Designing a nanobody against a NifU C-terminal domain

A tryptophan, with its broad aromatic ring, stands out on the largely helical surface that this nanobody is modelled to meet. The target is the NIF system FeS cluster assembly NifU C-terminal domain-containing protein from unclassified Enterobacteriaceae. Every structure and every change in binding described here is a computer prediction, with no laboratory measurement behind it.

Target sequence: MNKKIEQNNNIQKLETQIRSYIINIINPILLKHGGSLQLKTVTIEKVALVKFVGGCQGCAMSQHTLNNWIVKELLNNFTELTNVQDITIHDINHFTYYK

Starting nanobody: QVQLVESGGGLVQAGGSLRLSCTASGYSVRIRTSAWYRQAPGKERELVAAILSRGRLYYADSVKGRFTISRDNTKNTVSLQMDSLKPEDTAVYYCNALIRDSETGESELFWGQGTQVTVSS

Residues are numbered sequentially along each chain, not by an antibody scheme. Each round makes one or more swaps in the current lead, the best nanobody so far, and is judged against it.

Round 1. What does R56->W in CDR2 do to the starting design? Result: predicted binding is improved. Both side chains lie against the target's W69, and the nanobody's R54 now joins them there. A flat, uncharged ring probably suits this aromatic neighbor better than a flexible, charged arginine does. The swap carries forward.

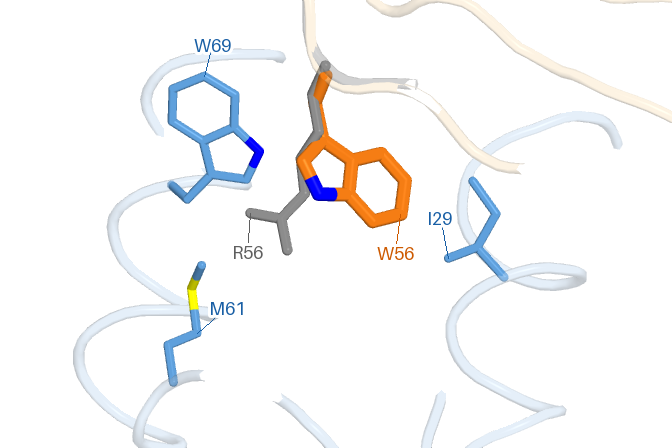
R56->W beside target I29, M61 and W69, with the old side chain in gray, the new one in orange and target residues in blue. Here and below, any dashes link polar atoms that lie close in one sampled model; the text counts only contacts that most of the models share.

Round 2. How does the lead respond to T33->L in CDR1? Result: the swap is expected to reduce affinity and is dropped. Leucine keeps threonine's contact with target Y21 and I25 but cannot replace its hydrogen bond to N77. Nearby, the nanobody's S53 and R54 lose their backbone hydrogen bonds to target E73, and R54 leaves N76. The larger side chain may be crowding CDR2 out of position.

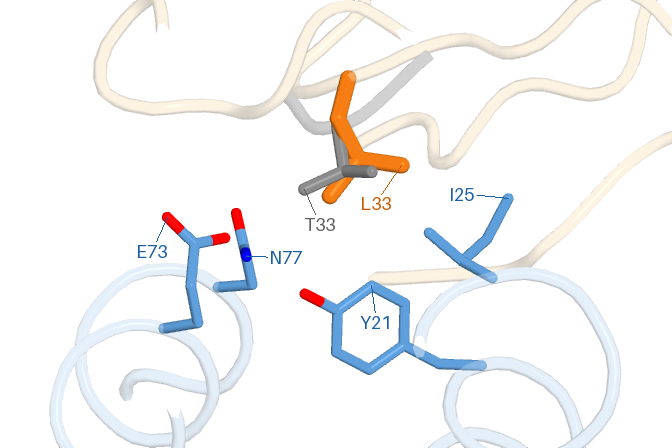
T33->L with target Y21, I25, E73 and N77.

Round 3. What about T33->G together with E106->F in CDR3? Result: predicted binding improves, and the pair enters the current lead. Glycine gives up threonine's packing and hydrogen bond, only grazing target Y21 and N77. Phenylalanine trades a salt bridge with target K13 for packing on K13 and Q17, and removes a negative charge near target E80. Meanwhile the nanobody's R32 gains a hydrogen bond to N77, and its L98 and L109 settle against Y21. Extra room at position 33 may allow a closer fit, but neither swap can be credited alone.

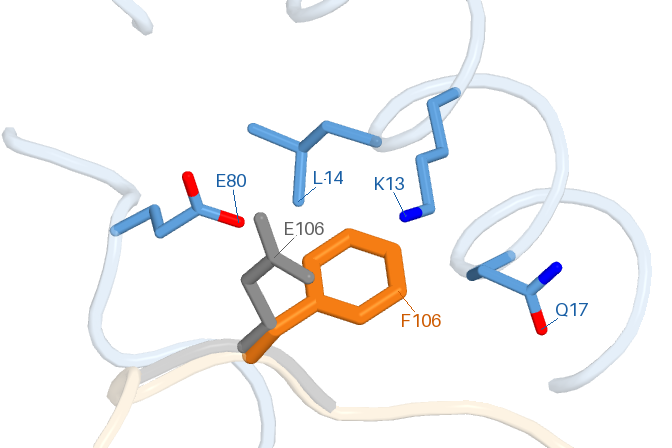
E106->F with target K13, L14, Q17 and E80.

Round 4. Does A35->V in CDR1 make a difference? Result: predicted binding is reduced, so alanine stays. Valine rests against target I25, which alanine only brushes. That added contact does not explain the decline, though a branched side chain may be awkward to fit here.

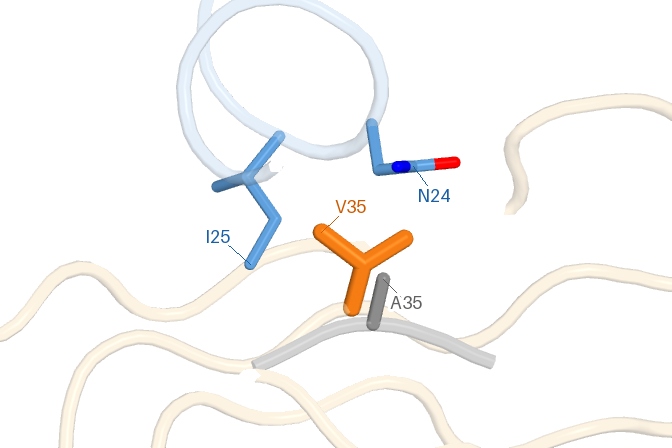
A35->V with target N24 and I25.

Round 5. How does R100->Y in CDR3 fare? Result: predicted binding is essentially unchanged, and the lead stands. Arginine's hydrogen bond to the backbone of target N76 gives way to a glancing tyrosine contact with T79. The nanobody's G33 gains a backbone hydrogen bond to target N77 and A35 meets I25, while its R32, W56 and F106 lose their respective links to target N77, L66 and K13. These shifts may roughly cancel.

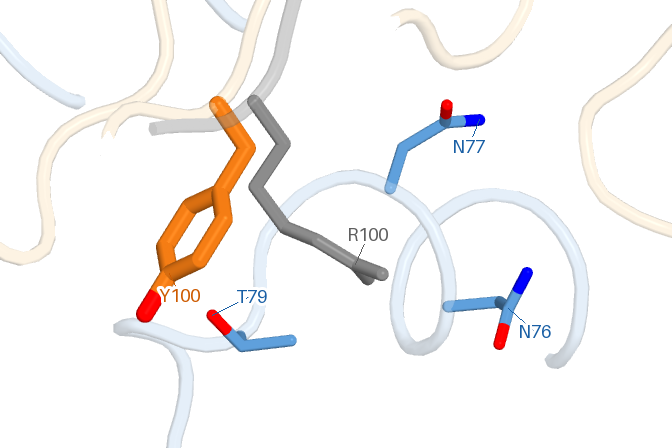
R100->Y with target N76, N77 and T79.

Round 6. What follows from R32->L in CDR1? Result: expected affinity stays about level, and the swap is not kept. Leucine leans on target N77 where arginine makes a hydrogen bond, and the nanobody's W111 picks up contact with target N24. This hydrogen bond appears replaceable.

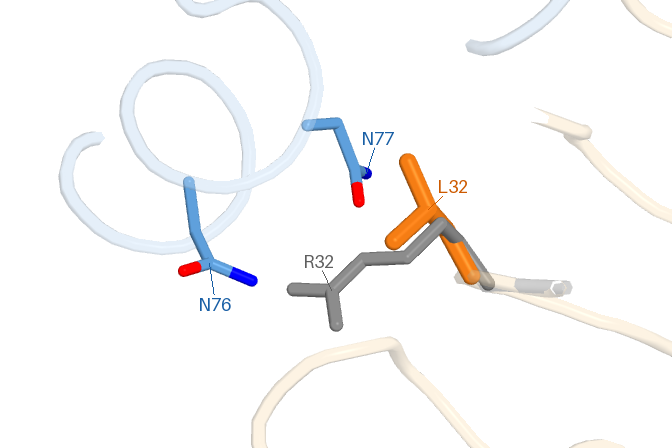
R32->L with target N76 and N77.

Round 7. What if R54->Y in CDR2 is paired with R100->N? Result: predicted binding hardly moves, so neither is adopted. Tyrosine retains arginine's packing on target W69 and K72 and extends it to E73 and N76, but the backbone hydrogen bond to E73 disappears. N100 loses the bond to the target's N76 backbone and finds no lasting partner. Both positions may be tolerant, although opposing effects could hide within the pair.

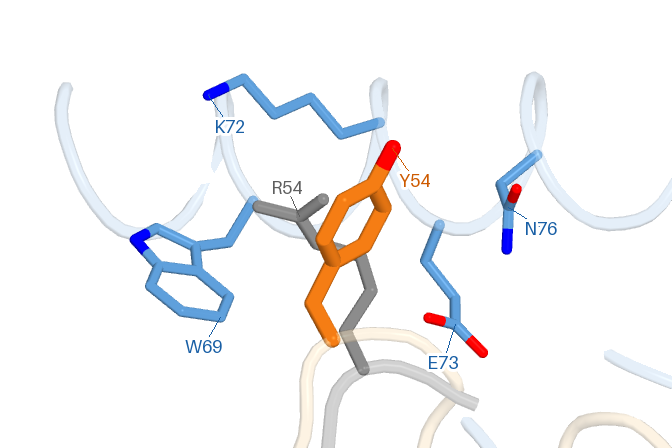
R54->Y with target W69, K72, E73 and N76.

Round 8. How do G33->Q and, in CDR3, E108->D work together? Result: predicted binding is sharply reduced, and both are discarded. In the lead, G33 sits lightly by target Y21 and N77, and E108 lies against Q17. The variant cannot be placed reliably on the target, so its contacts are unknown. Crowding by glutamine would fit round 2, but the shorter aspartate could also be responsible.

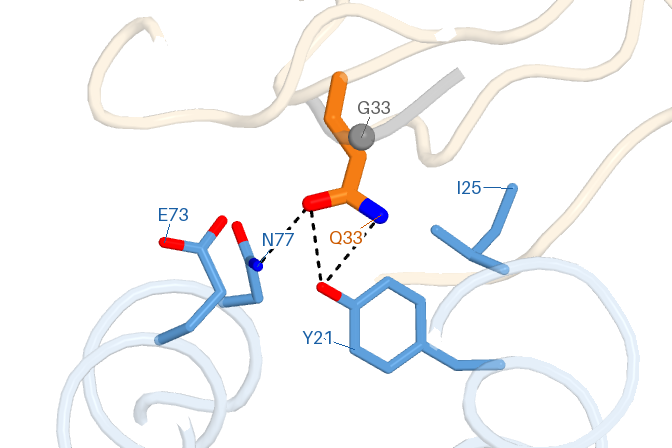
G33->Q with target Y21, I25, E73 and N77.

Round 9. What comes of N96->A with F106->Y, both in CDR3? Result: predicted binding is much the same, and the lead is retained. Asparagine skims target N24 and I25, and alanine only I25. Tyrosine covers target K13 and Q17 as phenylalanine does, so its hydroxyl seems to add little. The nanobody's W111 reaches target N24, while its L109 slips off Y21.

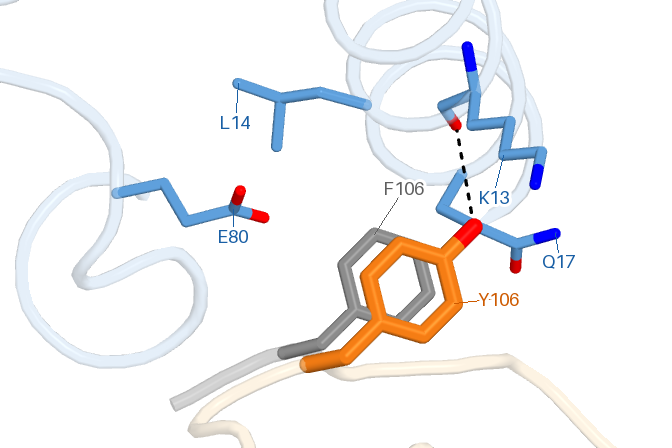
F106->Y with target K13, L14, Q17 and E80.

Round 10. Does S34->A in CDR1 matter? Result: no real change in affinity is expected, and serine stays. Either residue makes only faint contact with target I25, suggesting that the serine hydroxyl does little at the interface.

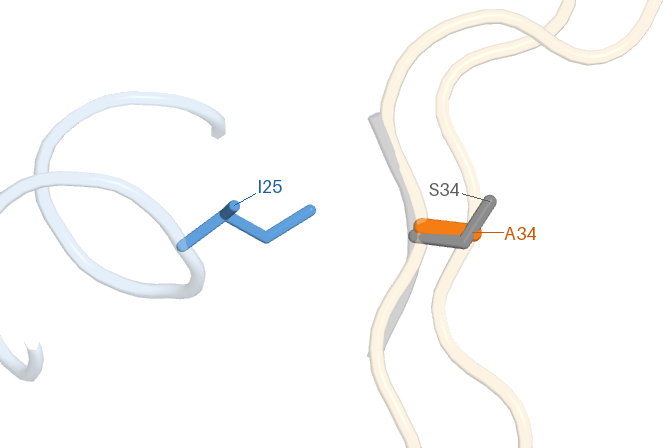
S34->A with target I25.

Round 11. What is the effect of Y58->G in CDR2? Result: the swap is expected to enhance affinity and joins the current lead. Tyrosine lies across target I29 and K32, whereas glycine scarcely reaches I29. In exchange, the nanobody's Y37, A50 and L52 gain packing on target N24, I29 and I25, respectively. Removing the ring probably lets these neighbors sit closer to the helix. A side chain can make contacts and still be in the way.

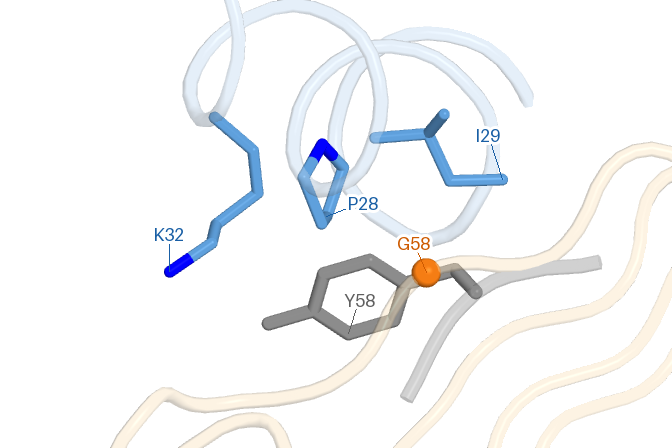
Y58->G with target P28, I29 and K32.

Round 12. How does S34->A behave now that G58 is present? Result: predicted binding is again about unchanged, and the swap is left out. Alanine, like serine, just skirts target I25. The nanobody's R100 loses its packing on target T79, at no evident cost.

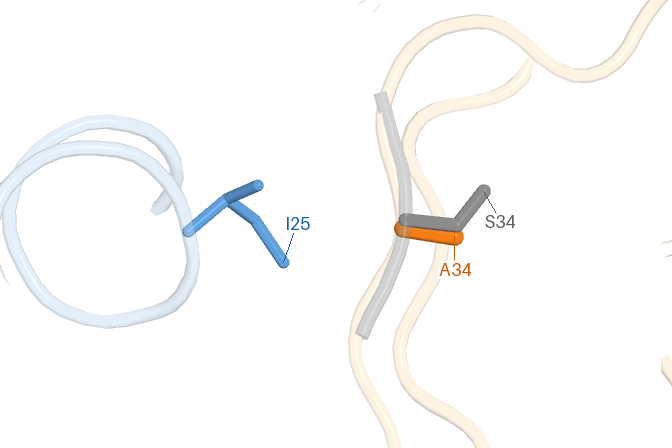
S34->A with target I25.

Round 13. What happens when R32->L and R100->Y are combined? Result: expected affinity is similar to the lead's, so both arginines remain. L32 replaces a hydrogen bond to target N77 with packing. Y100 only grazes target T79, which R100 both rests on and hydrogen-bonds to in this lead. The nanobody's Y37 also stops packing on target N24. As with the separate swaps, neither positive charge looks essential.

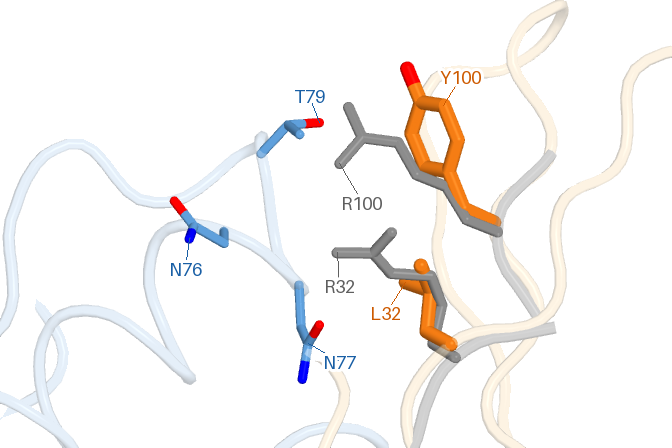
R100->Y and R32->L with target N76, N77 and T79.

Round 14. Where does R54->G leave the design? Result: predicted binding holds roughly steady, and the lead is unaltered. Arginine's packing on target W69, K72 and E73 vanishes, but the backbone hydrogen bond to E73 survives, since it needs no side chain. The arginine seems to contribute less than its contacts suggest.

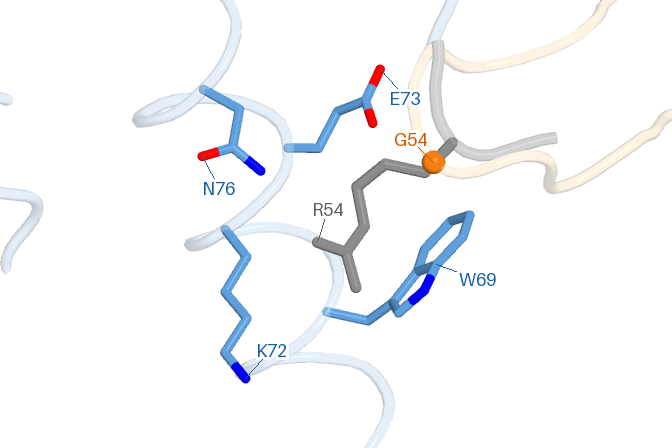
R54->G with target W69, K72, E73 and N76.

Round 15. What about R54->F with L98->S in CDR3? Result: the pair is expected to reduce affinity and is set aside. F54 keeps the backbone bond to target E73 and packing on K72 and E73, exchanging W69 for N76. S98 still touches target Y21 and hydrogen-bonds to N77, but loses leucine's packing on N77 and F78. The nanobody's R32 loses its bond to target N77, and its Y37 and L52 no longer pack on N24 and W69. Since position 54 tolerates other residues, losing the hydrophobic leucine is the likelier cause, though that swap is not tested alone.

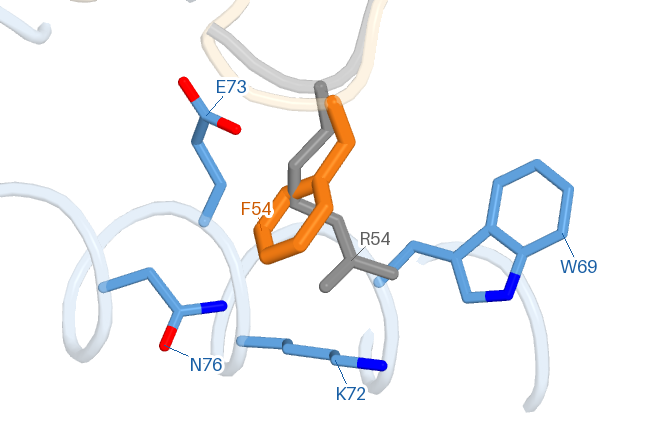
R54->F with target W69, K72, E73 and N76.

Round 16. How does the lead take F106->D? Result: predicted binding is about the same, and phenylalanine is kept. The ring's packing, now on target Q17 and E80, is replaced by a negative charge close to E80, and the nanobody's R100 stops packing on target T79. These contacts do not explain the lack of a penalty. The tolerance hints that G33 mattered more in round 3, without proving it.

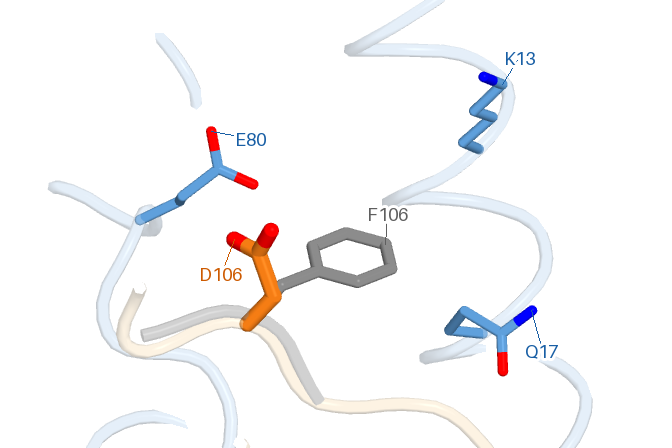
F106->D with target K13, Q17 and E80.

Round 17. What does L109->F in CDR3 bring? Result: expected affinity shows no clear shift, so leucine stays. Phenylalanine preserves the backbone hydrogen bond to target Q17 and the packing on S20, Y21 and N24, and also reaches I25. The nanobody's S53 gains a backbone hydrogen bond to target Y21, but its N96 loses a bond to N24 and its R100 loses packing on T79. Either hydrophobic side chain appears to serve.

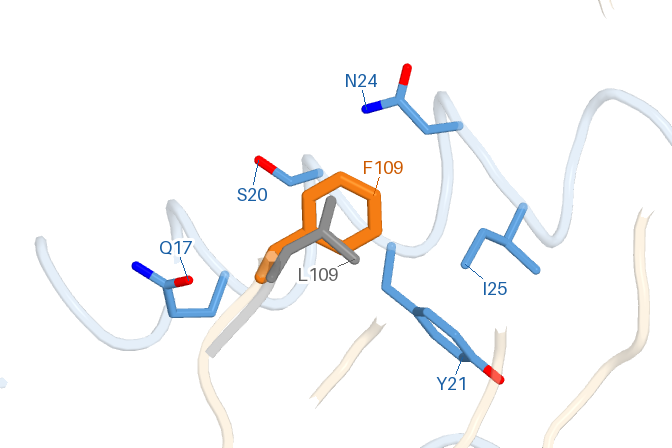
L109->F with target Q17, S20, Y21, N24 and I25.

The best design overall is the lead from round 11, carrying T33->G, R56->W, Y58->G and E106->F. Its predicted binding is greatly improved over the start, and its interface is modelled with confidence.

Final nanobody: QVQLVESGGGLVQAGGSLRLSCTASGYSVRIRGSAWYRQAPGKERELVAAILSRGWLGYADSVKGRFTISRDNTKNTVSLQMDSLKPEDTAVYYCNALIRDSETGFSELFWGQGTQVTVSS

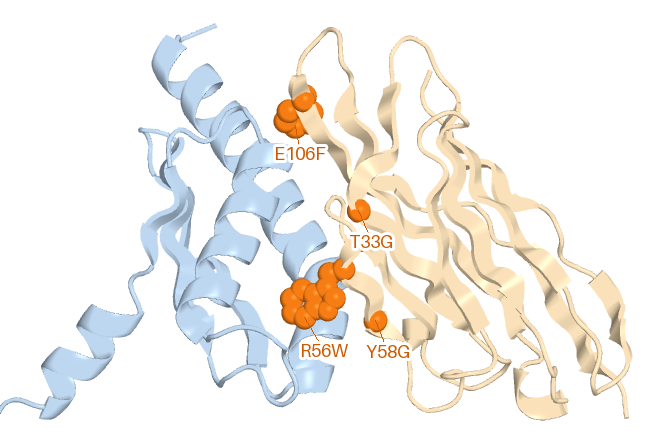
The whole final complex, with the target in pale blue, the nanobody in pale orange and side chains that differ from the start as orange spheres.

What does this target want from a binder? The predictions favor hydrophobic coverage around its W69 and I29. In the final model, the nanobody's W56 lies against both and against target L30, C56, C59 and L66, with the nanobody's L52 and A50 extending the patch. They also favor leucine at nanobody position 98, over target Y21, N77 and F78, and accept leucine or phenylalanine at 109.

Polar contacts complete the modelled interface: nanobody S53 with target E73 and N77, Y37 with the N24 backbone, S107 with the N77 backbone, and D61 with K32. These nanobody positions are never varied, so their importance is untested. Positions 32, 34, 54, 100 and 106 look tolerant of change.

Above all, the predictions favor leaving room near the target's I25 and I29, with glycine at nanobody positions 33 and 58 and alanine at 35. They weigh against added bulk at those positions and, less certainly, against a small polar residue at 98.